Student: I want to learn what makes a binder better against one surface, starting with the surface itself. The target is a DUF1638 domain-containing protein from Bacteria.
Target sequence: MRIGVVACKIMKLELDKVLSKLDGVTELVYLEEGKHVYPDKLKISVLEEINAIKDKVDVIFLGYGHCQSLKGIEDQFDIPIVHPDAEDCIGILLTPERYAHEITKEAGTWFMTPGWAEAGADMILKALHLDKFDNKEVDTKELTDELFAGYTRGLFIDTGVGNDEYFIDKAKQSCEMFDVRLEKTVSSSTILEDSLAKCREIAGGLTEGQLNDNSIQGVQRKREL
Starting binder, a 63-residue minibinder: MSEKALDRRIERQARVPMQAKAEILFSLAMGGDYDVTDEEVDRLADELIELYREIIAARRRMQ
Which part of the target does it cover?

Tutor: It covers a mostly greasy surface with charged edges. On the target, W110, I124, A127 and L128 form a nonpolar patch, with I90 and W116 close by. E142, L143, E146 and L147 add a helix that is part acidic, part greasy. Y38, P39, D40 and K41 lie at another edge, and H129, L130 and K132 at another. The binder lays two helices across this, joined by a loop near the target's Q68 and D88. Every structure and outcome we discuss is computed by a prediction model; no assay has measured any of it. A variant becomes the new template only if it is predicted to beat the current one.

Student: Take I55V first, on the binder's second helix. What does trimming that side chain do?

Tutor: Predicted affinity is essentially unchanged, so the template stays. I55 packs against the target's E146, and V55 does the same. The likely reason is that one small greasy side chain replaces another. D46 of the binder also picks up a salt bridge with the target's K132, with no visible benefit.

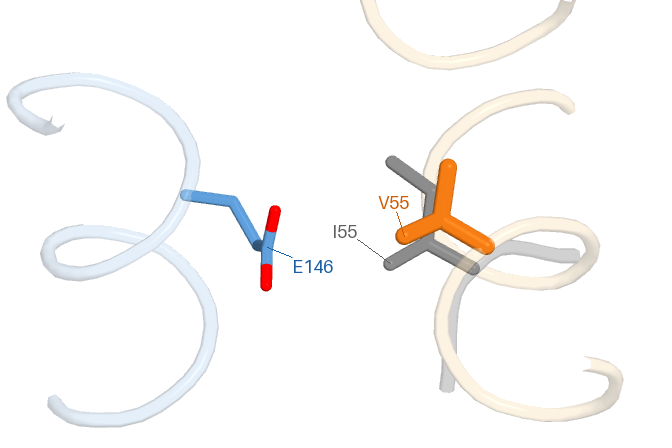
Close-up of I55V beside the target's E146, with the old side chain in gray, the new one in orange and the target in blue. Only one of the repeated predictions is pictured each time, with dashes for its possible hydrogen bonds; a bond that most other predictions lack is treated as absent in the text.

Student: Next, a triple variant: Q19V on the first helix, with G31W and D33S in the loop. How does it compare?

Tutor: It scores level with the template, which is kept. Q19 hydrogen-bonds to the backbone of the target's E146 and L147, and V19 loses that. D33 gives up a hydrogen bond to the backbone of Q68 when it becomes serine. Meanwhile W31 packs on D88 and I90, where G31 makes little contact. Perhaps the new aromatic contact offsets the lost polar ones, but the three mutations can't be separated.

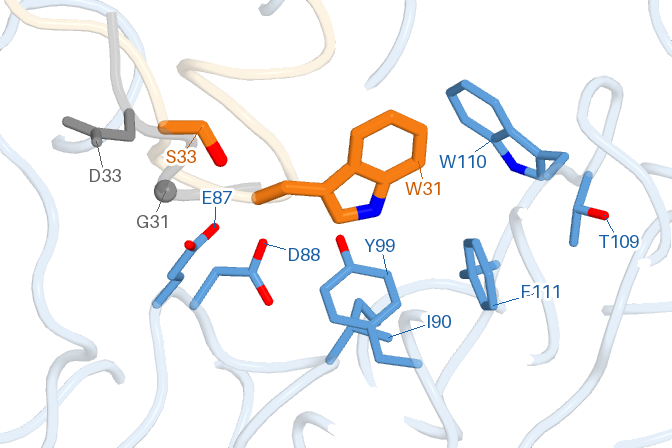
Close-up of G31W and D33S near the target's D88, I90 and W110, with the old binder laid onto the new pose.

Student: What about A29W at the end of the first helix, joined by G32M and D35N in the loop?

Tutor: The prediction puts it neither ahead nor behind, so the template carries on. A29 touches the target's A127, and its backbone hydrogen-bonds to H36. W29 loses that bond but spreads over V37, W116, M123 and A127, among others. M32 gains packing on D88, and N35 still rests on Q68. More contact doesn't have to mean a stronger predicted complex; here the contacts don't say why.

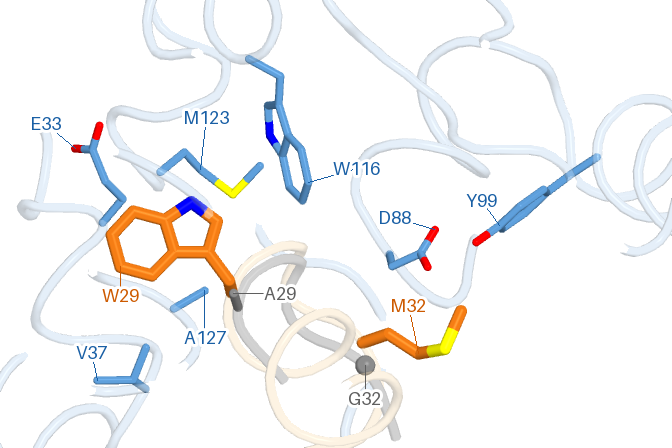
Close-up of A29W and G32M near the target's V37, D88, W116 and A127.

Student: Now F26W/A29Y/D38V. The first two are on helix 1, the third on helix 2.

Tutor: That one falls far below the template in the prediction and is dropped. In the template, F26 sits among W110, I124, A127, L128 and F148 of the target, while D38 forms a salt bridge with K41 and hydrogen bonds near D40. The model can't place this variant reliably, so its new contacts can't be read. Losing the charge at D38 may contribute, as may the bulkier aromatic at position 26, but nothing here isolates either.

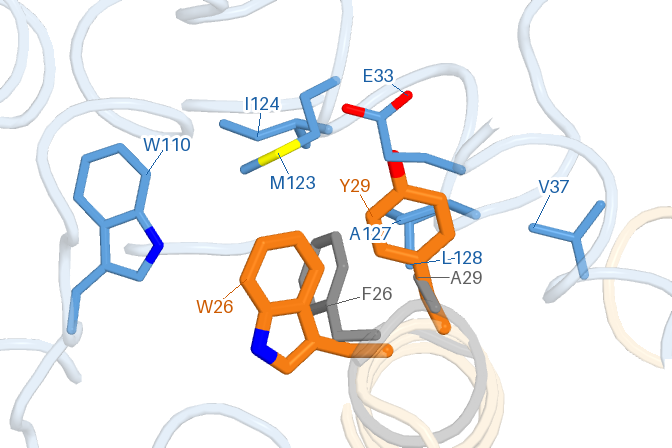
Close-up of F26W and A29Y near the target's V37, W110, I124 and L128.

Student: R15Q removes a positive charge from helix 1. Does that matter?

Tutor: Not noticeably: predicted binding holds steady, and the template is unchanged. R15 forms a salt bridge with the target's E146, and Q15 replaces it with a hydrogen bond to the same residue. A polar partner for E146 seems to be enough at this position.

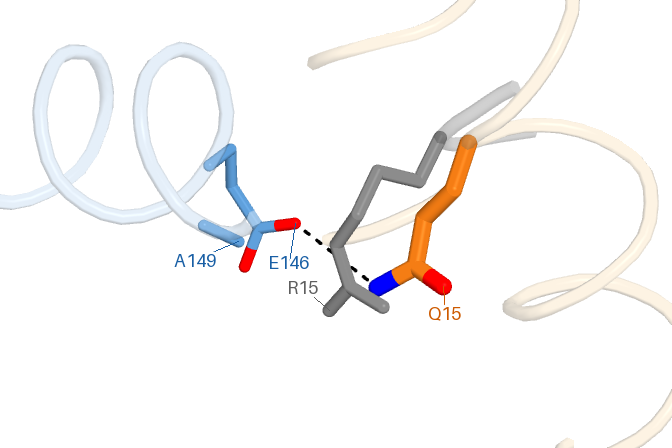
Close-up of R15Q near the target's E146 and A149.

Student: And R15K, which keeps the charge?

Tutor: Again there is no real difference in the prediction, and R15 stays. K15 keeps the salt bridge with E146, which plausibly explains the result: like replaces like. Elsewhere, binder I55 loses its packing on E146 while D46 gains a salt bridge with K132.

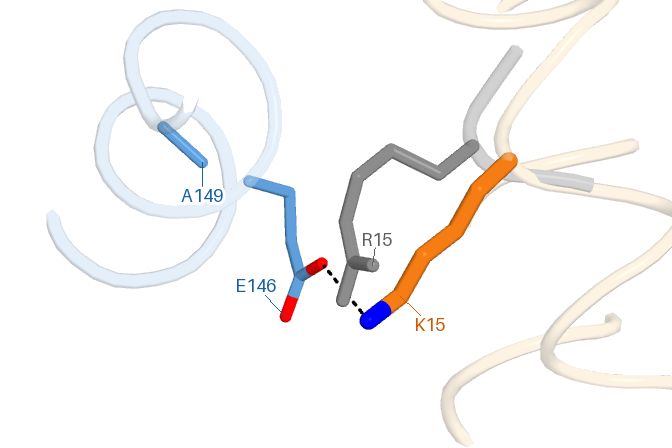
Close-up of R15K near the target's E146 and A149.

Student: E11A is also on helix 1, a turn before R15. What happens there?

Tutor: It comes out far ahead in the prediction and becomes the new template. E11 sits close to the target's E146, and both are negative. A11 makes no steady contact at all, so the gain probably comes from removing a repulsion. Nearby, R15 now also packs on A149, and Q19 adds a hydrogen bond to that residue's backbone. F26 loses its contact with F148, evidently at no great cost.

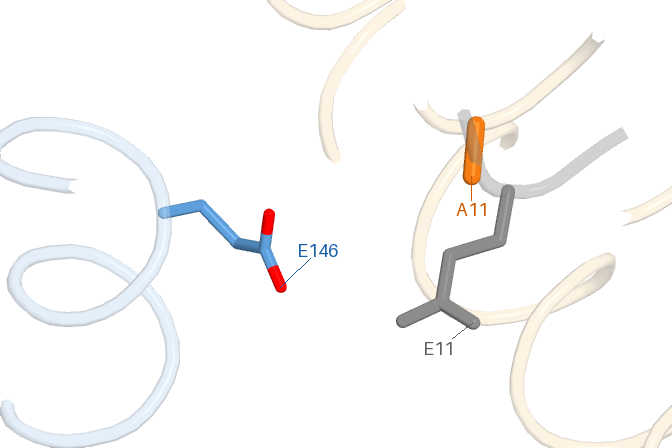
Close-up of E11A near the target's E146.

Student: On that new template, A29L/A45L/D46E changes one residue on helix 1 and two on helix 2. Better or worse?

Tutor: Worse: it is predicted to weaken binding, so E11A alone remains the template. L29 reaches V37 and L128 as well as W116 and A127. L45 shifts from H129 to L130, and E46 loses the slight contact D46 has with K132. Further along, R15 loses A149 and M18 loses L147. The added greasy bulk may disturb the fit, though the blame can't be assigned to one mutation.

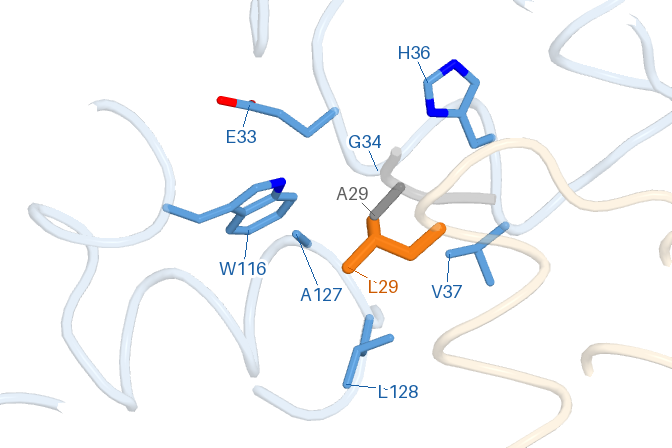
Close-up of A29L near the target's V37, W116, A127 and L128.

Student: Then R15K/A29T/D33N, two on helix 1 and one in the loop?

Tutor: This variant lands far behind in the prediction and is not kept. K15 still pairs with E146, and T29 still packs on W116 and A127. N33 loses D33's contact with H66 and its hydrogen bond to the backbone of Q68, while Q19 loses its contacts with L147 and the backbone of A149. Those losses look modest beside so large a drop, and the contacts don't settle which mutation matters.

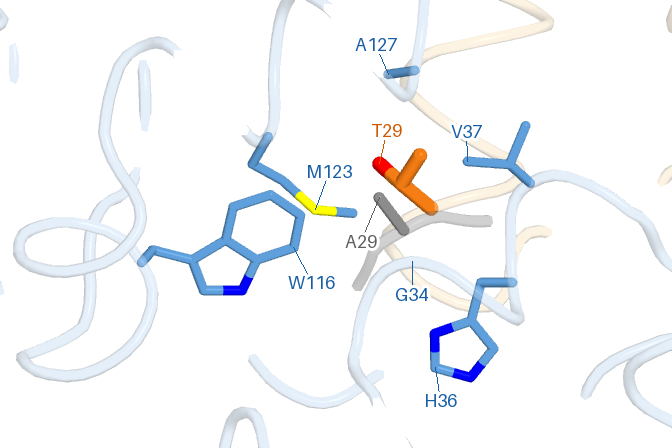
Close-up of A29T near the target's H36, V37, W116 and A127.

Student: G31F puts an aromatic ring in the loop by itself. Does it help?

Tutor: The predicted affinity barely moves, so G31 remains. F31 packs on the target's D88, C89 and I90, which G31 hardly reaches. In exchange, M30 loses its packing on I90 and its backbone pairing with C89, and D38 loses its hydrogen bond to the backbone of K41. Gains and losses may simply cancel.

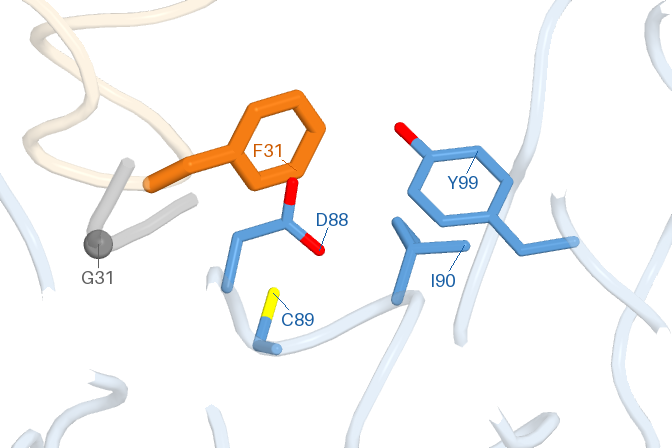
Close-up of G31F near the target's D88, C89 and I90.

Student: D46A removes an acid from helix 2, facing the target's K132. Is it missed?

Tutor: Hardly: the variant ranks alongside the template, which doesn't change. D46 only grazes K132 in this template, and A46 makes no steady contact, so there is probably little interaction to lose.

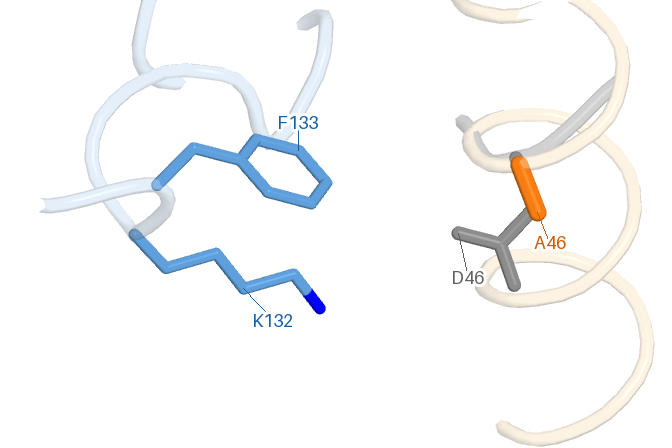
Close-up of D46A near the target's K132 and F133.

Student: Next is L25E/L28M/A45K, with two mutations on helix 1 and one on helix 2.

Tutor: Predicted binding drops sharply, and the variant is set aside. In the template, L25 packs on the target's L128, L28 on P39 and A45 on H129. The model gives no trustworthy placement for the new version, so its contacts can't be read. An acid at position 25, facing a greasy leucine, is a plausible culprit, but the other two mutations come with it.

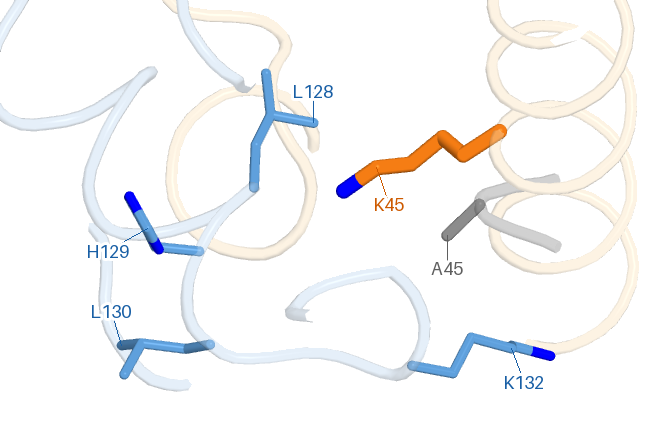
Close-up of A45K near the target's L128, H129, L130 and K132.

Student: M30R/D42S/I49Q makes three positions more polar or smaller, one on helix 1 and two on helix 2. Is the trade worthwhile?

Tutor: Not by the prediction, which places it below the template. R30 gains a salt bridge with D88 and a hydrogen bond to Y99, but loses M30's contact with I10 and its backbone pairing with C89. S42 gives up the hydrogen bond D42 makes to Y38, and Q49 no longer packs on V138. Perhaps new polar contacts don't repay the lost ones, though the three changes remain tangled.

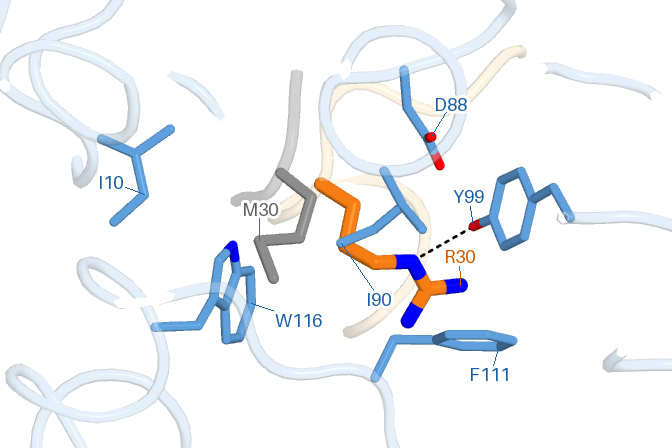
Close-up of M30R near the target's D88, I90, Y99 and W116.

Student: V41L, on helix 2, adds just a little greasy bulk. Surely that's mild?

Tutor: The sequence change is mild, but the predicted effect isn't: V41L scores far below the template. V41 packs on the target's Y38, P39 and H129, and L41 keeps only the last two. D42 also loses its packing on Y38. The larger side chain may not fit well here, although the lost contacts seem small for such a drop.

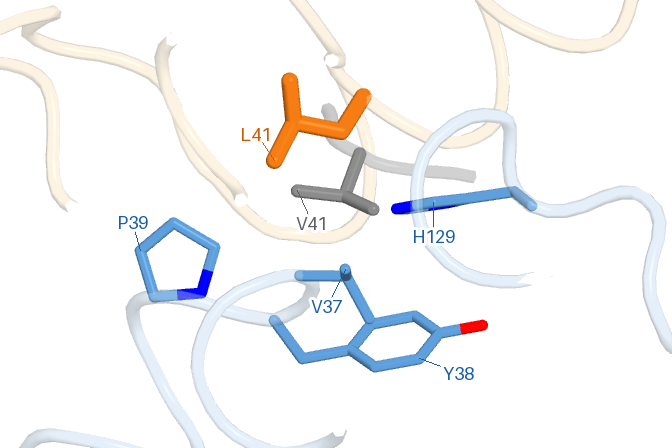
Close-up of V41L near the target's Y38, P39 and H129.

Student: How about F26Y/G31Y/I55T, spread over helix 1, the loop and helix 2?

Tutor: It trails the template by a wide margin in the prediction. The whole binder shifts on the target. Y26 keeps W110 but loses I124, A127 and L128, Y31 gains D88 and I90, and T55 barely meets E146. R15 also loses its salt bridge with E146. A hydroxyl in the greasy pocket around position 26 could be unfavorable, but the shared shift prevents a firm verdict.

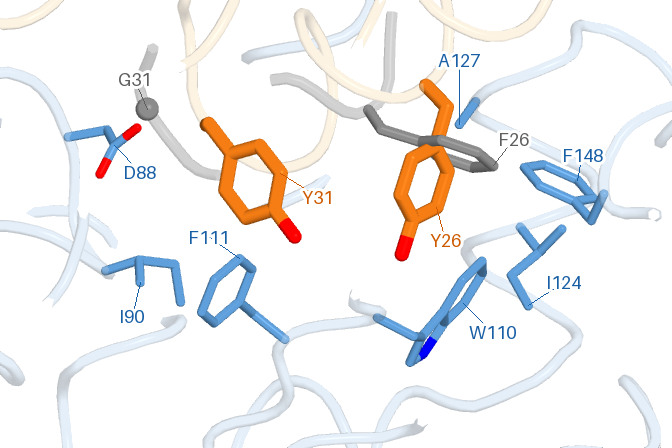
Close-up of F26Y and G31Y near the target's I90, W110, I124 and A127.

Student: D33S/I49M/Y52F pairs a loop mutation with two on helix 2. Where does it land?

Tutor: It is predicted to strengthen binding, a plain gain, and becomes the template alongside E11A. M49 keeps L130, F133 and V138 and adds E137. F52 gives up Y52's hydrogen bond to E142 but still packs on E142 and L143, and now on E146. S33 loses the hydrogen bond to the backbone of Q68. The broader greasy contact on helix 2 is a reasonable explanation, but the mutations aren't tested separately.

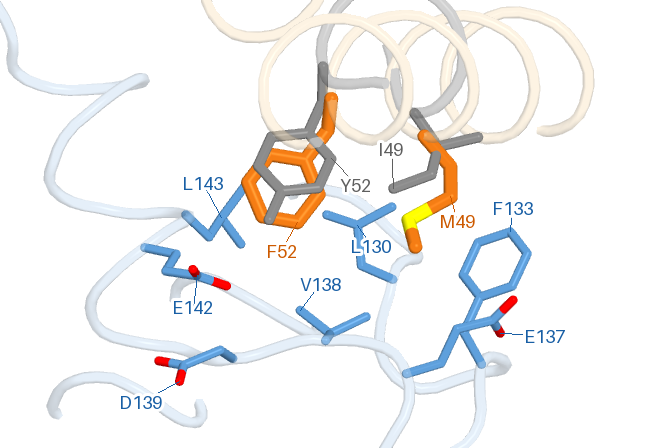
Close-up of I49M and Y52F near the target's L130, F133, E137 and E142.

Student: On this template, what does L25D/D46E/M49E do, with one acid on helix 1 and two on helix 2?

Tutor: It comes out far behind, so the template holds. E49 keeps only F133 of M49's four partners. E46 loses the salt bridge D46 now makes with K132, while D25 still touches L128. Acids placed against greasy residues, with the target's E137 nearby, probably suit this surface poorly, but the share of each is unknown.

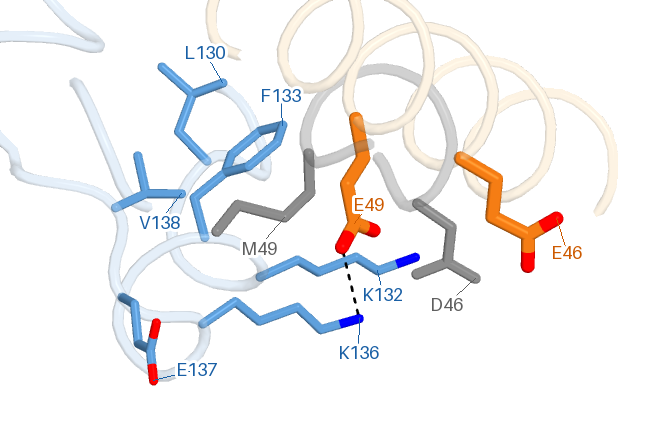
Close-up of D46E and M49E near the target's L130, K132, F133 and E137.

Student: And A45S, a small polar swap on helix 2?

Tutor: It makes no clear difference to predicted affinity, and A45 stays. A45 packs on H129, whereas S45 hydrogen-bonds to the backbone of L128 and H129. One modest contact seems to replace another.

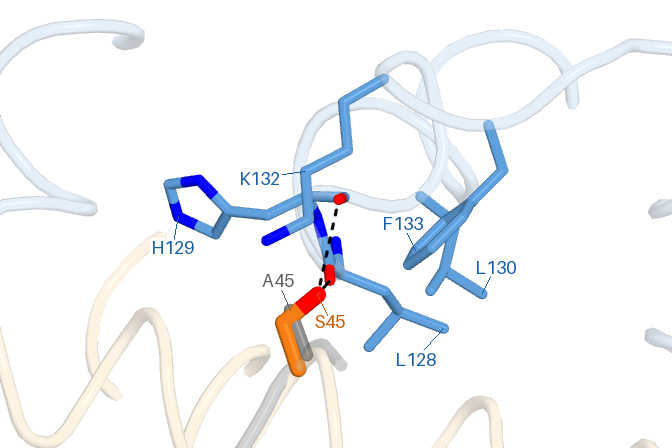
Close-up of A45S near the target's L128, H129 and L130.

Student: So which design stands as the overall best?

Tutor: The one carrying E11A/D33S/I49M/Y52F, predicted to bind far better than the start.
Final binder: MSEKALDRRIARQARVPMQAKAEILFSLAMGGSYDVTDEEVDRLADELMELFREIIAARRRMQ

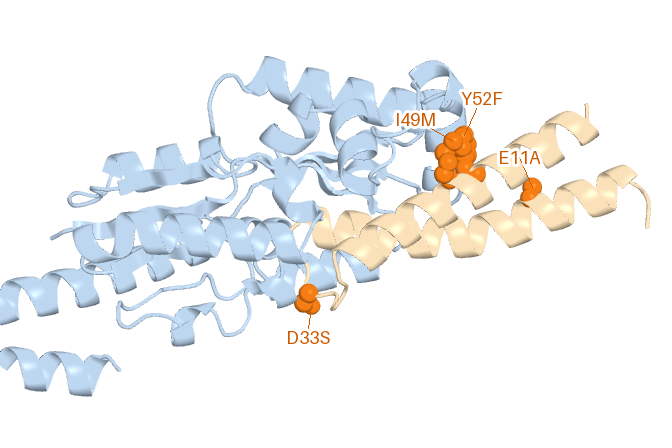
The whole final complex, with the target in pale blue, the binder in pale orange and the side chains that differ from the start as orange spheres.

Student: What, then, does this target want from a binder?

Tutor: The predictions favor a greasy core with well-placed charges around it. On helix 1, F26 fills the patch around W110 and L128; both variants that replace it fall far behind, always with other mutations. L25 faces L128, and acids there appear only in failing combinations. Near E146, the clearest lesson is to avoid a negative charge at position 11. At position 15, arginine, lysine or glutamine serves about equally well when changed alone.

On helix 2, V41 should stay compact, since leucine alone costs a lot. Position 49 favors a greasy side chain: methionine belongs to a winning combination, glutamine and glutamate to losing ones. Phenylalanine at 52 shares that win, so its own value is unproven. D38 pairs with K41 and is best kept, though its only replacement comes in a mixed variant. D46 can pair with K132, yet alanine there costs little on the earlier template.

The loop is more forgiving: aromatics at 31 add contact without a predicted gain, and serine at 33 is tolerated in combination. Above all, count what a mutation displaces as well as what it adds.